# Side-chain preferences of a minibinder against an ArsR family regulator

A helical phenylalanine, flanked by leucines and charged residues, marked the chosen site on an ArsR family transcriptional regulator from the Bacillus cereus group. The binder was a 90-residue miniprotein.

Target sequence: MLLHDYPLKTREILIVFDLLRVMNKDNVIQPGDKELYEICGYGGPRYFKKHLDKLIHLGIINKKEINKKVILTFNNRLVAAGELGPKIFT

Starting binder sequence: SAEERRARRRRIRLRELADLLMDKLRRIAMRDPDFRRRVRRRGASRRTVRRVLVDWVEERYGSGGGRRRFIDILREVADENNARLLLFLQ

The predicted pose of the binder on its target:
Amino acid sequence: MLLHDYPLKTREILIVFDLLRVMNKDNVIQPGDKELYEICGYGGPRYFKKHLDKLIHLGIINKKEINKKVILTFNNRLVAAGELGPKIFT
Amino acid sequence: SAEERRARRRRIRLRELADLLMDKLRRIAMRDPDFRRRVRRRGASRRTVRRVLVDWVEERYGSGGGRRRFIDILREVADENNARLLLFLQ
Repeated sequence: MLLHDYPLKTREILIVFDLLRVMNKDNVIQPGDKELYEICGYGGPRYFKKHLDKLIHLGIINKKEINKKVILTFNNRLVAAGELGPKIFT
Repeated sequence: SAEERRARRRRIRLRELADLLMDKLRRIAMRDPDFRRRVRRRGASRRTVRRVLVDWVEERYGSGGGRRRFIDILREVADENNARLLLFLQ
């Protein structure tokens, strides 16, 4: 449900799925020792940042800065909508 | 709680589904001579293959009938794995 209202390119859908692979139990995106652009198949951060910024602007990913550390989380509706199934069945 | 355990299982399945999607796309791409040529030219490291794959997918599945086919691939992966994750892009 969450993404049906968003004009996402195929590449940006792939980014969403790649970031889901490194999501922890609290919906925090944690790539470990790798950069996010590496996880998503980019050679550098510049073009990846444009796509990531779009996902943040659209609210699919939430960005928070705490003590100069950036924390990215998935919107709970994206995960909950996928886990709750089709809304037409409620 | 049962609700908490169900939510945890759904998160694990989302991560697995993302991996299965990328594996399926990689298998499809490996059948394409142009994709194989690009990988050979750029190098076969896992990071390089991922970068080539993202570009190849956008070229083939980014618009028109290709995008419709991409959405079908997402549905196939979900169905094959008994996942109820709706494509939140429609």

All structures and binding changes described here were computational predictions, not experimental observations. Each design introduced substitutions into the parent sequence, meaning the best binder at that point, and was compared with it.

## 1. R11N

When R11N was applied, predicted contact with the target strengthened. In the binder's first helix, Arg11 had rested against target Met23 and Lys25 and hydrogen-bonded to the Lys25 backbone. Asn11 kept the Met23 contact and that bond, adding bonds to the target's Asn24 backbone and Asn27. A short, neutral amide, able to donate and accept hydrogen bonds, probably suited this loop better than a long cation beside a lysine. R11N was carried forward.

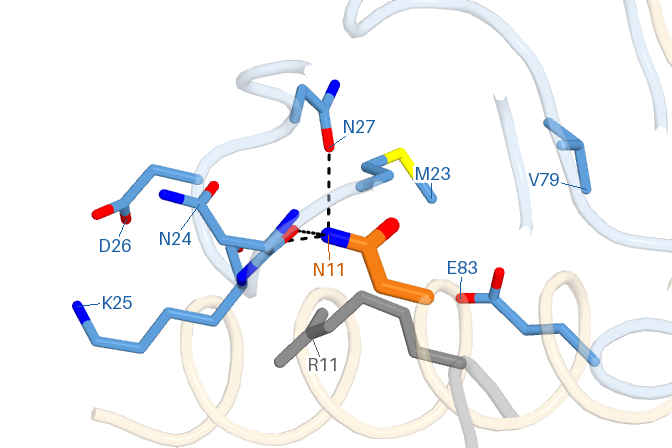
R11N beside target Met23 to Asn27, with the old side chain gray, the new one orange and target residues blue. Throughout, dashed lines are the polar contacts of just the one model drawn; the text counts only contacts that most of the models share.

## 2. F70L and R75M

Predicted binding after F70L and R75M was far weaker. Both lay in the binder's fourth helix, where Phe70 had packed against target Thr10, Ile13 and Leu14, while Arg75 had no consistent contact. The variant could not be placed on the target with confidence. Losing the ring's broad nonpolar surface was a plausible cause, but neither substitution was tested alone. Both were discarded.

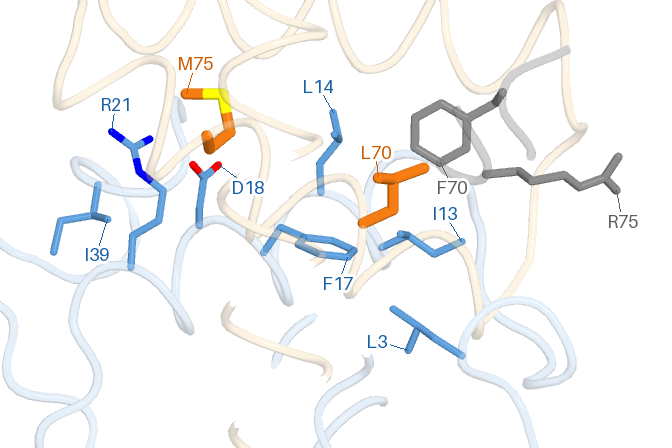
F70L and R75M laid onto the earlier pose, near target Ile13, Leu14 and Phe17.

## 3. R8K and N11F

If R8K and N11F were made, the model suggested, binding would be compromised. Binder position 8 only grazed target Lys25 with either side chain. Phe11 lay against target Met23, Asn24 and Lys25 but lost the asparagine's hydrogen bonds, which a phenyl ring cannot supply. That loss was the likelier explanation, though it was not isolated. The parent sequence was retained.

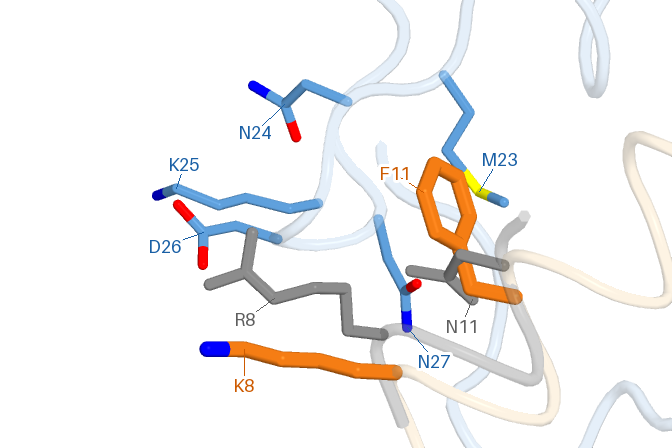
N11F and R8K beside the target loop from Met23 to Asn27.

## 4. R50H and L87F

With R50H and L87F applied, modelled contact strengthened. In the binder's third helix, Arg50 had formed a salt bridge with target Asp18 but sat close to the like-charged target Arg21. His50 hydrogen-bonded to Asp18 and kept the bond to the target's Ile39 backbone, possibly with less repulsion. Binder Arg47 also regained a salt bridge with target Glu38.

In the binder's tail, Leu87 had packed against target Leu3 and Leu78, whereas Phe87 only brushed Met1 and Leu3. The contacts pointed toward His50, but credit could not be divided. Both substitutions were kept.

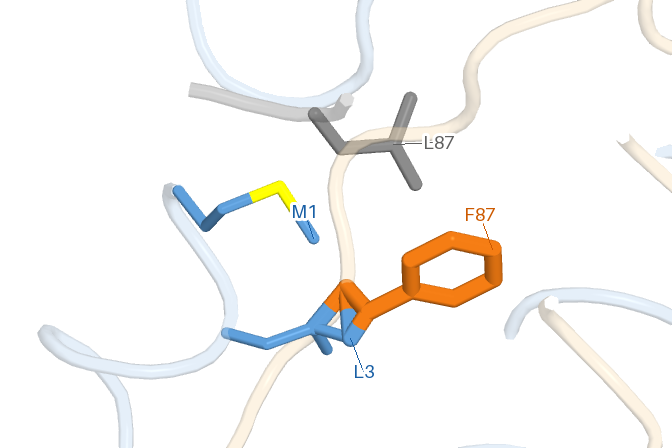
L87F near target Met1 and Leu3, with the old binder laid onto the new pose.

## 5. L21V and G62S

Computed binding after L21V and G62S was stronger. Val21, in the binder's first helix, packed against target Phe17 as leucine had, and loop position 62 still only skimmed target Thr10. Binder Glu58 lost a hydrogen bond to the backbone of target Arg11. These contacts did not explain the gain. Both substitutions entered the parent sequence.

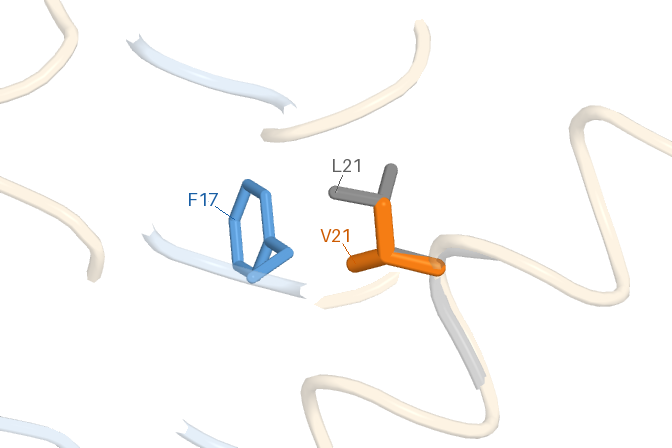
L21V beside target Phe17.

## 6. S63E and A83V

Were S63E and A83V made, predicted binding would be essentially untouched. Binder loop position 63 had no steady target contact with either residue. In the tail, Ala83 had packed against target Ala81, while the bulkier valine only grazed Ala81 and Leu84. Neither substitution was adopted.

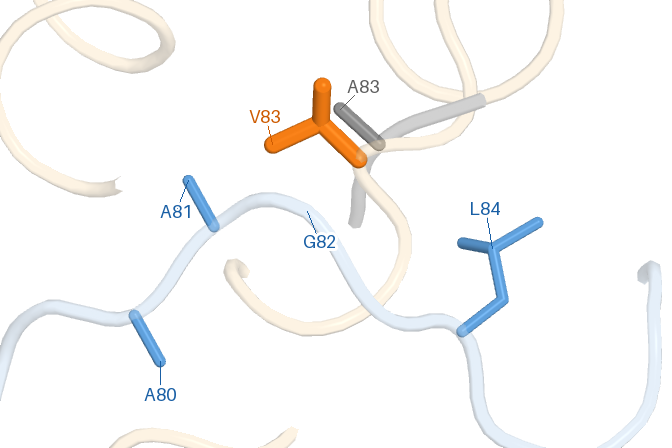
A83V near target Ala80, Ala81, Gly82 and Leu84.

## 7. L86G

When L86G was applied, predicted contact persisted largely unchanged. Leu86 of the binder's tail had only brushed target Phe89, and glycine made no lasting contact. Binder Phe88 also left target Ile13. The leucine appeared to contribute little, but removing it offered no advantage, so it stayed.

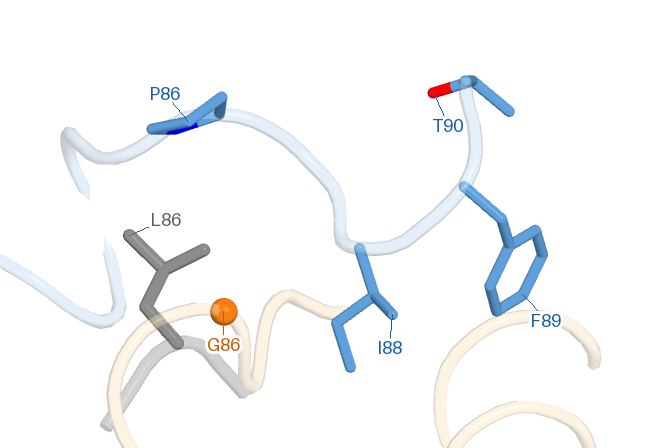
L86G near target Pro86, Ile88 and Phe89.

## 8. A83L and R84G

Modelled binding after A83L and R84G was about the same. Binder Leu83 exchanged alanine's packing on target Ala81 for a glancing contact with Gly85. Position 84 touched this target region only lightly as arginine or glycine, and binder Phe88 again left target Ile13. This part of the tail seemed loosely held, and the pair was set aside.

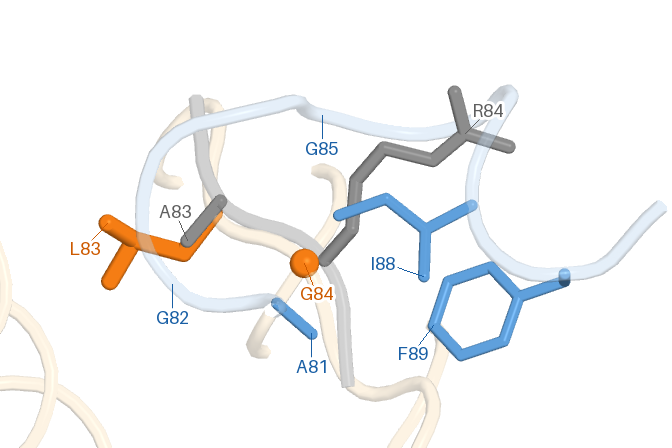
R84G and A83L near target Ala81, Gly82 and Gly85.

## 9. A83G

If A83G were made alone, binding would probably be little affected, according to the model. Glycine lost the contact with target Ala81 and the pose shifted, taking binder Leu85 and Phe88 off target Phe17, and Phe88 off Ile13. That these losses cost so little suggested that the tail was not the main anchor. Ala83 remained.

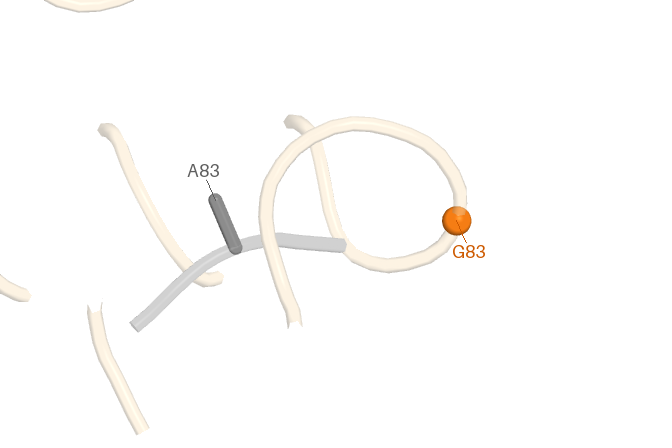
A83G with the old binder laid onto the new pose and no target residue close enough to be drawn.

## 10. R10S and D55E

Under R10S and D55E, contact was predicted to remain much as before. Arg10, in the binder's first helix, had skimmed target Asn76, Val79 and Ala81; serine brushed only Ala81. In the third helix, Glu55 lost the salt bridge that Asp55 had made with target Arg11, despite carrying the same charge. That bridge appeared dispensable in this combination, which was not kept.

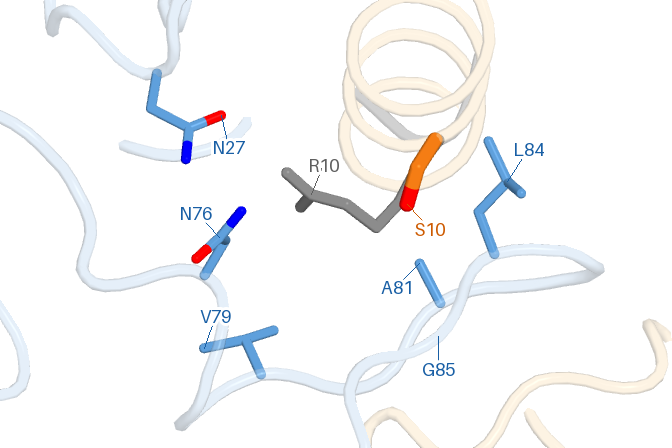
R10S near target Asn76, Val79 and Ala81.

## 11. H50E and F88P

Predicted binding after H50E and F88P was roughly equal to that of the parent sequence. Binder Glu50 replaced histidine's hydrogen bonds with a salt bridge to target Arg21, but lay near the like-charged Asp18. Pro88 gave up phenylalanine's packing on target Ile13, Val16 and Phe17, instead contacting Tyr6 and Leu8 and forming a backbone hydrogen bond with Leu8. Binder Asn11 also gained a bond to target Asn76. Gains and losses may have cancelled, and neither substitution was retained.

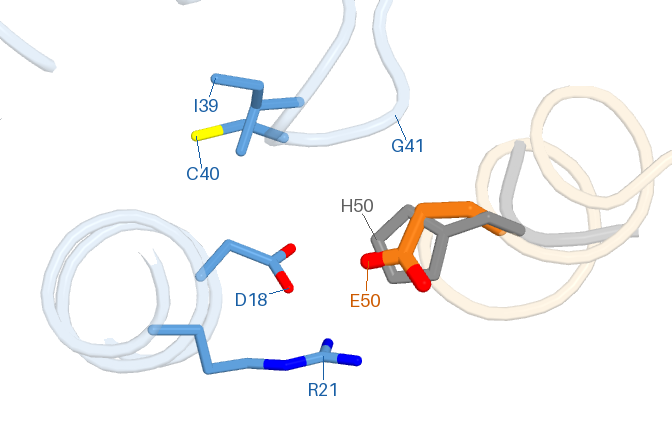
H50E near target Asp18, Arg21 and Ile39.

## 12. N82D

Had N82D been adopted, predicted binding would have been nearly untouched. Asn82 of the binder's tail had no steady contact, and aspartate merely grazed target Gly82, leaving its charge without a partner. Binder Leu86 gained packing on target Val79, while Phe88 left Ile13 and Phe17. The parent sequence stood.

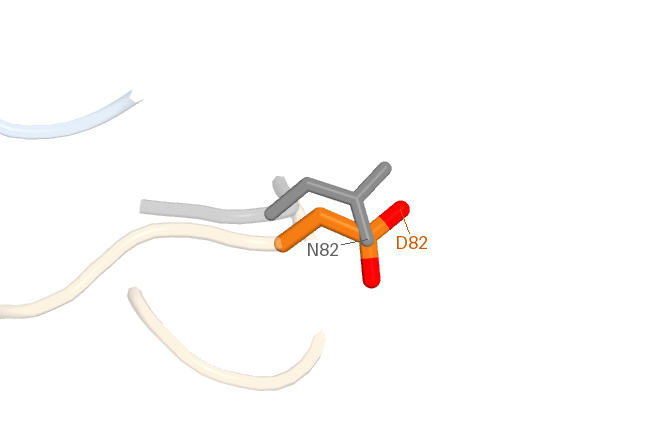
N82D, with no target residue close enough to be drawn.

## 13. R10L and R46I

When R10L and R46I were applied, computed contact stayed about level. Binder Leu10 traded arginine's light contacts for an equally light one with target Gly82, and third-helix position 46 remained unengaged. Binder Phe88 left target Phe17. Neither new hydrophobic side chain found a surface to pack against, and both were dropped.

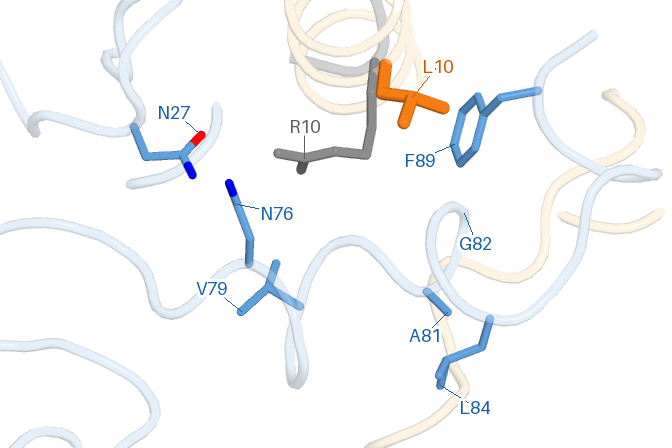
R10L near target Val79, Ala81 and Gly82.

## 14. V21M and L86W

Binding after V21M and L86W was expected to be about the same. Binder Met21 packed against target Phe17, as valine and leucine had, suggesting tolerance of several nonpolar shapes. Trp86 lost leucine's slight contact with target Phe89 and found no steady replacement. The added bulk was not carried forward.

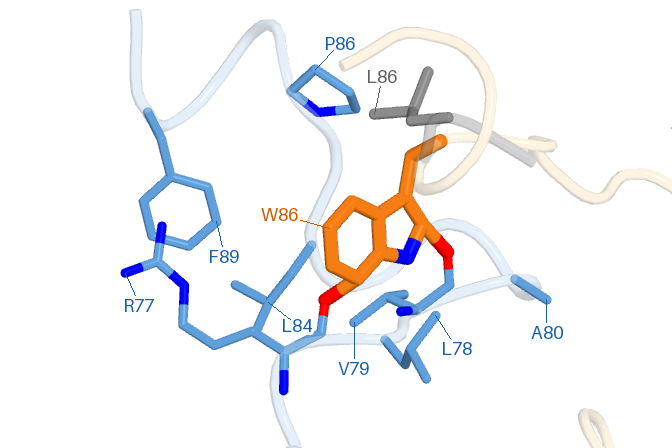
L86W near target Leu78, Val79 and Phe89.

## 15. R47E and R84Y

If R47E and R84Y were made, modelled binding would scarcely change. Reversing the charge at binder position 47, in the third helix, swapped a salt bridge with target Glu38 for one with Lys34, so either sign found a partner. Binder Tyr84 replaced arginine's glancing contacts with a hydrogen bond to target Ala81 that involved only the backbones. The parent sequence was unchanged.

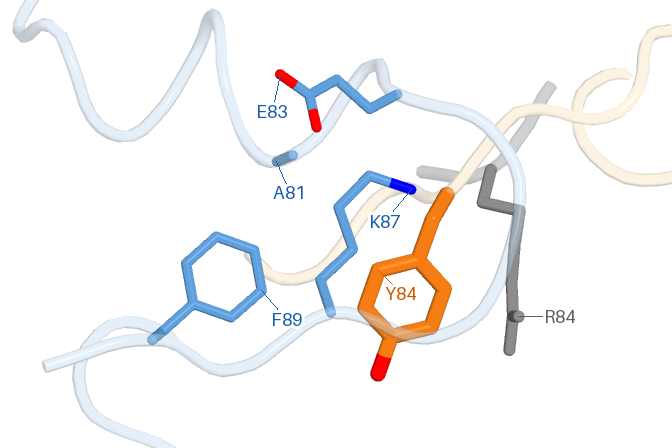
R84Y near target Ala81, Glu83, Lys87 and Phe89.

## 16. R10K and L25M

With R10K and L25M, predicted contact persisted at a similar strength. Binder Lys10 brushed target Ala80 and Ala81, remaining as peripheral as arginine. Further along the first helix, Met25 lost leucine's faint contact with target Leu14. These conservative substitutions at marginal positions were not adopted.

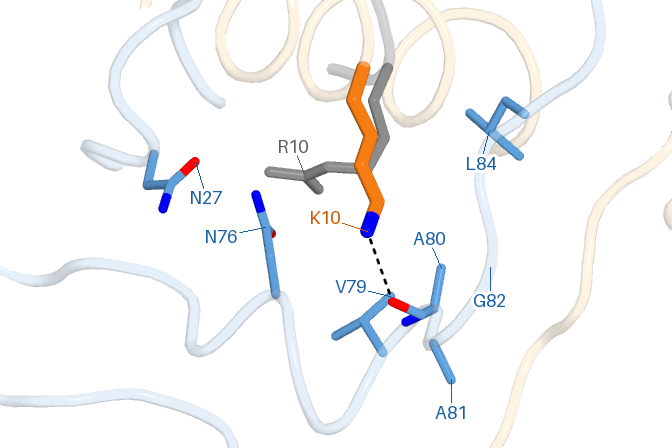
R10K near target Val79, Ala80 and Ala81.

## 17. Y61L

Computed binding after Y61L was essentially the same. This binder loop residue hydrogen-bonded to target Thr10 through its backbone, and leucine preserved the bond, which probably explained why the ring was dispensable. Tyr61 was retained.

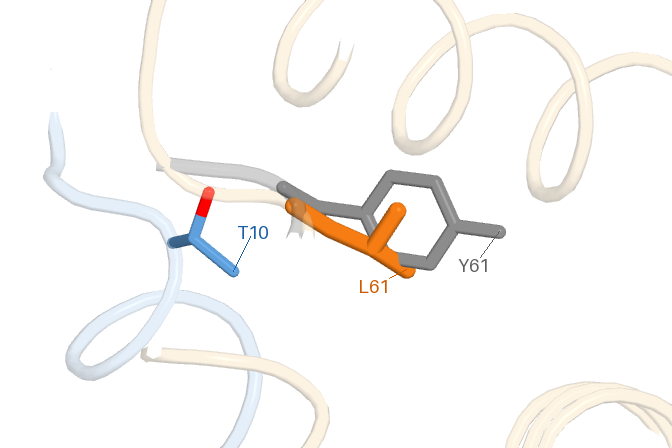
Y61L beside target Thr10.

## 18. I12K and L14I

If I12K and L14I were made, predicted binding would be largely unaffected. In the binder's first helix, Lys12 lost isoleucine's packing on target Lys25. Ile14 kept leucine's contacts with target Leu20 and Met23 but not those with Val79, Ala80 and Ala81, and binder Phe88 left target Phe17. The contacts did not explain why these losses were tolerated. Neither substitution was kept.

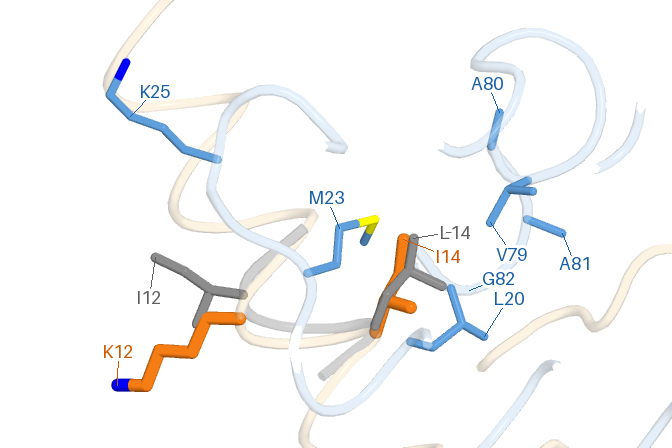
L14I and I12K near target Leu20, Met23, Lys25 and Val79.

## The final design and the target's preferences

The best design was the fifth, carrying R11N, L21V, R50H, G62S and L87F. Its predicted binding was far better than that of the starting binder, and its interface was modelled with confidence.

Final binder sequence: SAEERRARRRNIRLRELADLVMDKLRRIAMRDPDFRRRVRRRGASRRTVHRVLVDWVEERYSSGGGRRRFIDILREVADENNARLLFFLQ

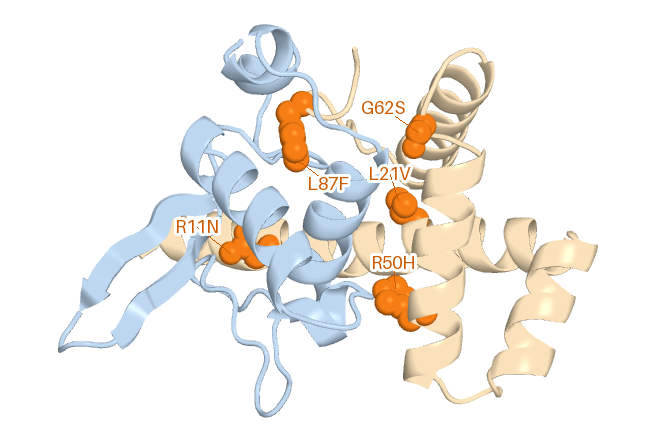
The final complex, with the target pale blue, the binder pale orange and side chains that differ from the start shown as orange spheres.

The predictions favored a nonpolar core over the target's helical face. Binder Ala18, Val21, Met22 and Leu74 covered target Phe17, while Val54, Val57 and Phe70 met target Leu14. Binder Leu14 packed against target Leu20 and Met23, as did isoleucine in its place. Phe70 was best left aromatic, although the evidence came from a paired substitution.

Around this core, the predictions favored compact hydrogen-bonding side chains. Asparagine at binder position 11, facing the target's Met23 to Asn27 loop, gave the only gain traceable to a single substitution; arginine and, in a paired design, phenylalanine fared worse. Histidine at position 50 plausibly suited the opposing charges of target Asp18 and Arg21, though a glutamate-containing design did about as well. Binder Asp19 and Glu58 offered acidic partners to target Arg21 and Arg11, respectively, but were never varied.

Binder Phe87 and Phe88 covered a hydrophobic patch around target Leu8 and Val16 in the final model, yet the tail's contacts shifted readily between designs. The predictions gave little reason to add bulk or charge at positions 10, 46, 63 or 82 to 86, and chiefly discouraged giving up the hydrogen bonds at position 11 or altering Phe70 and Arg75 together.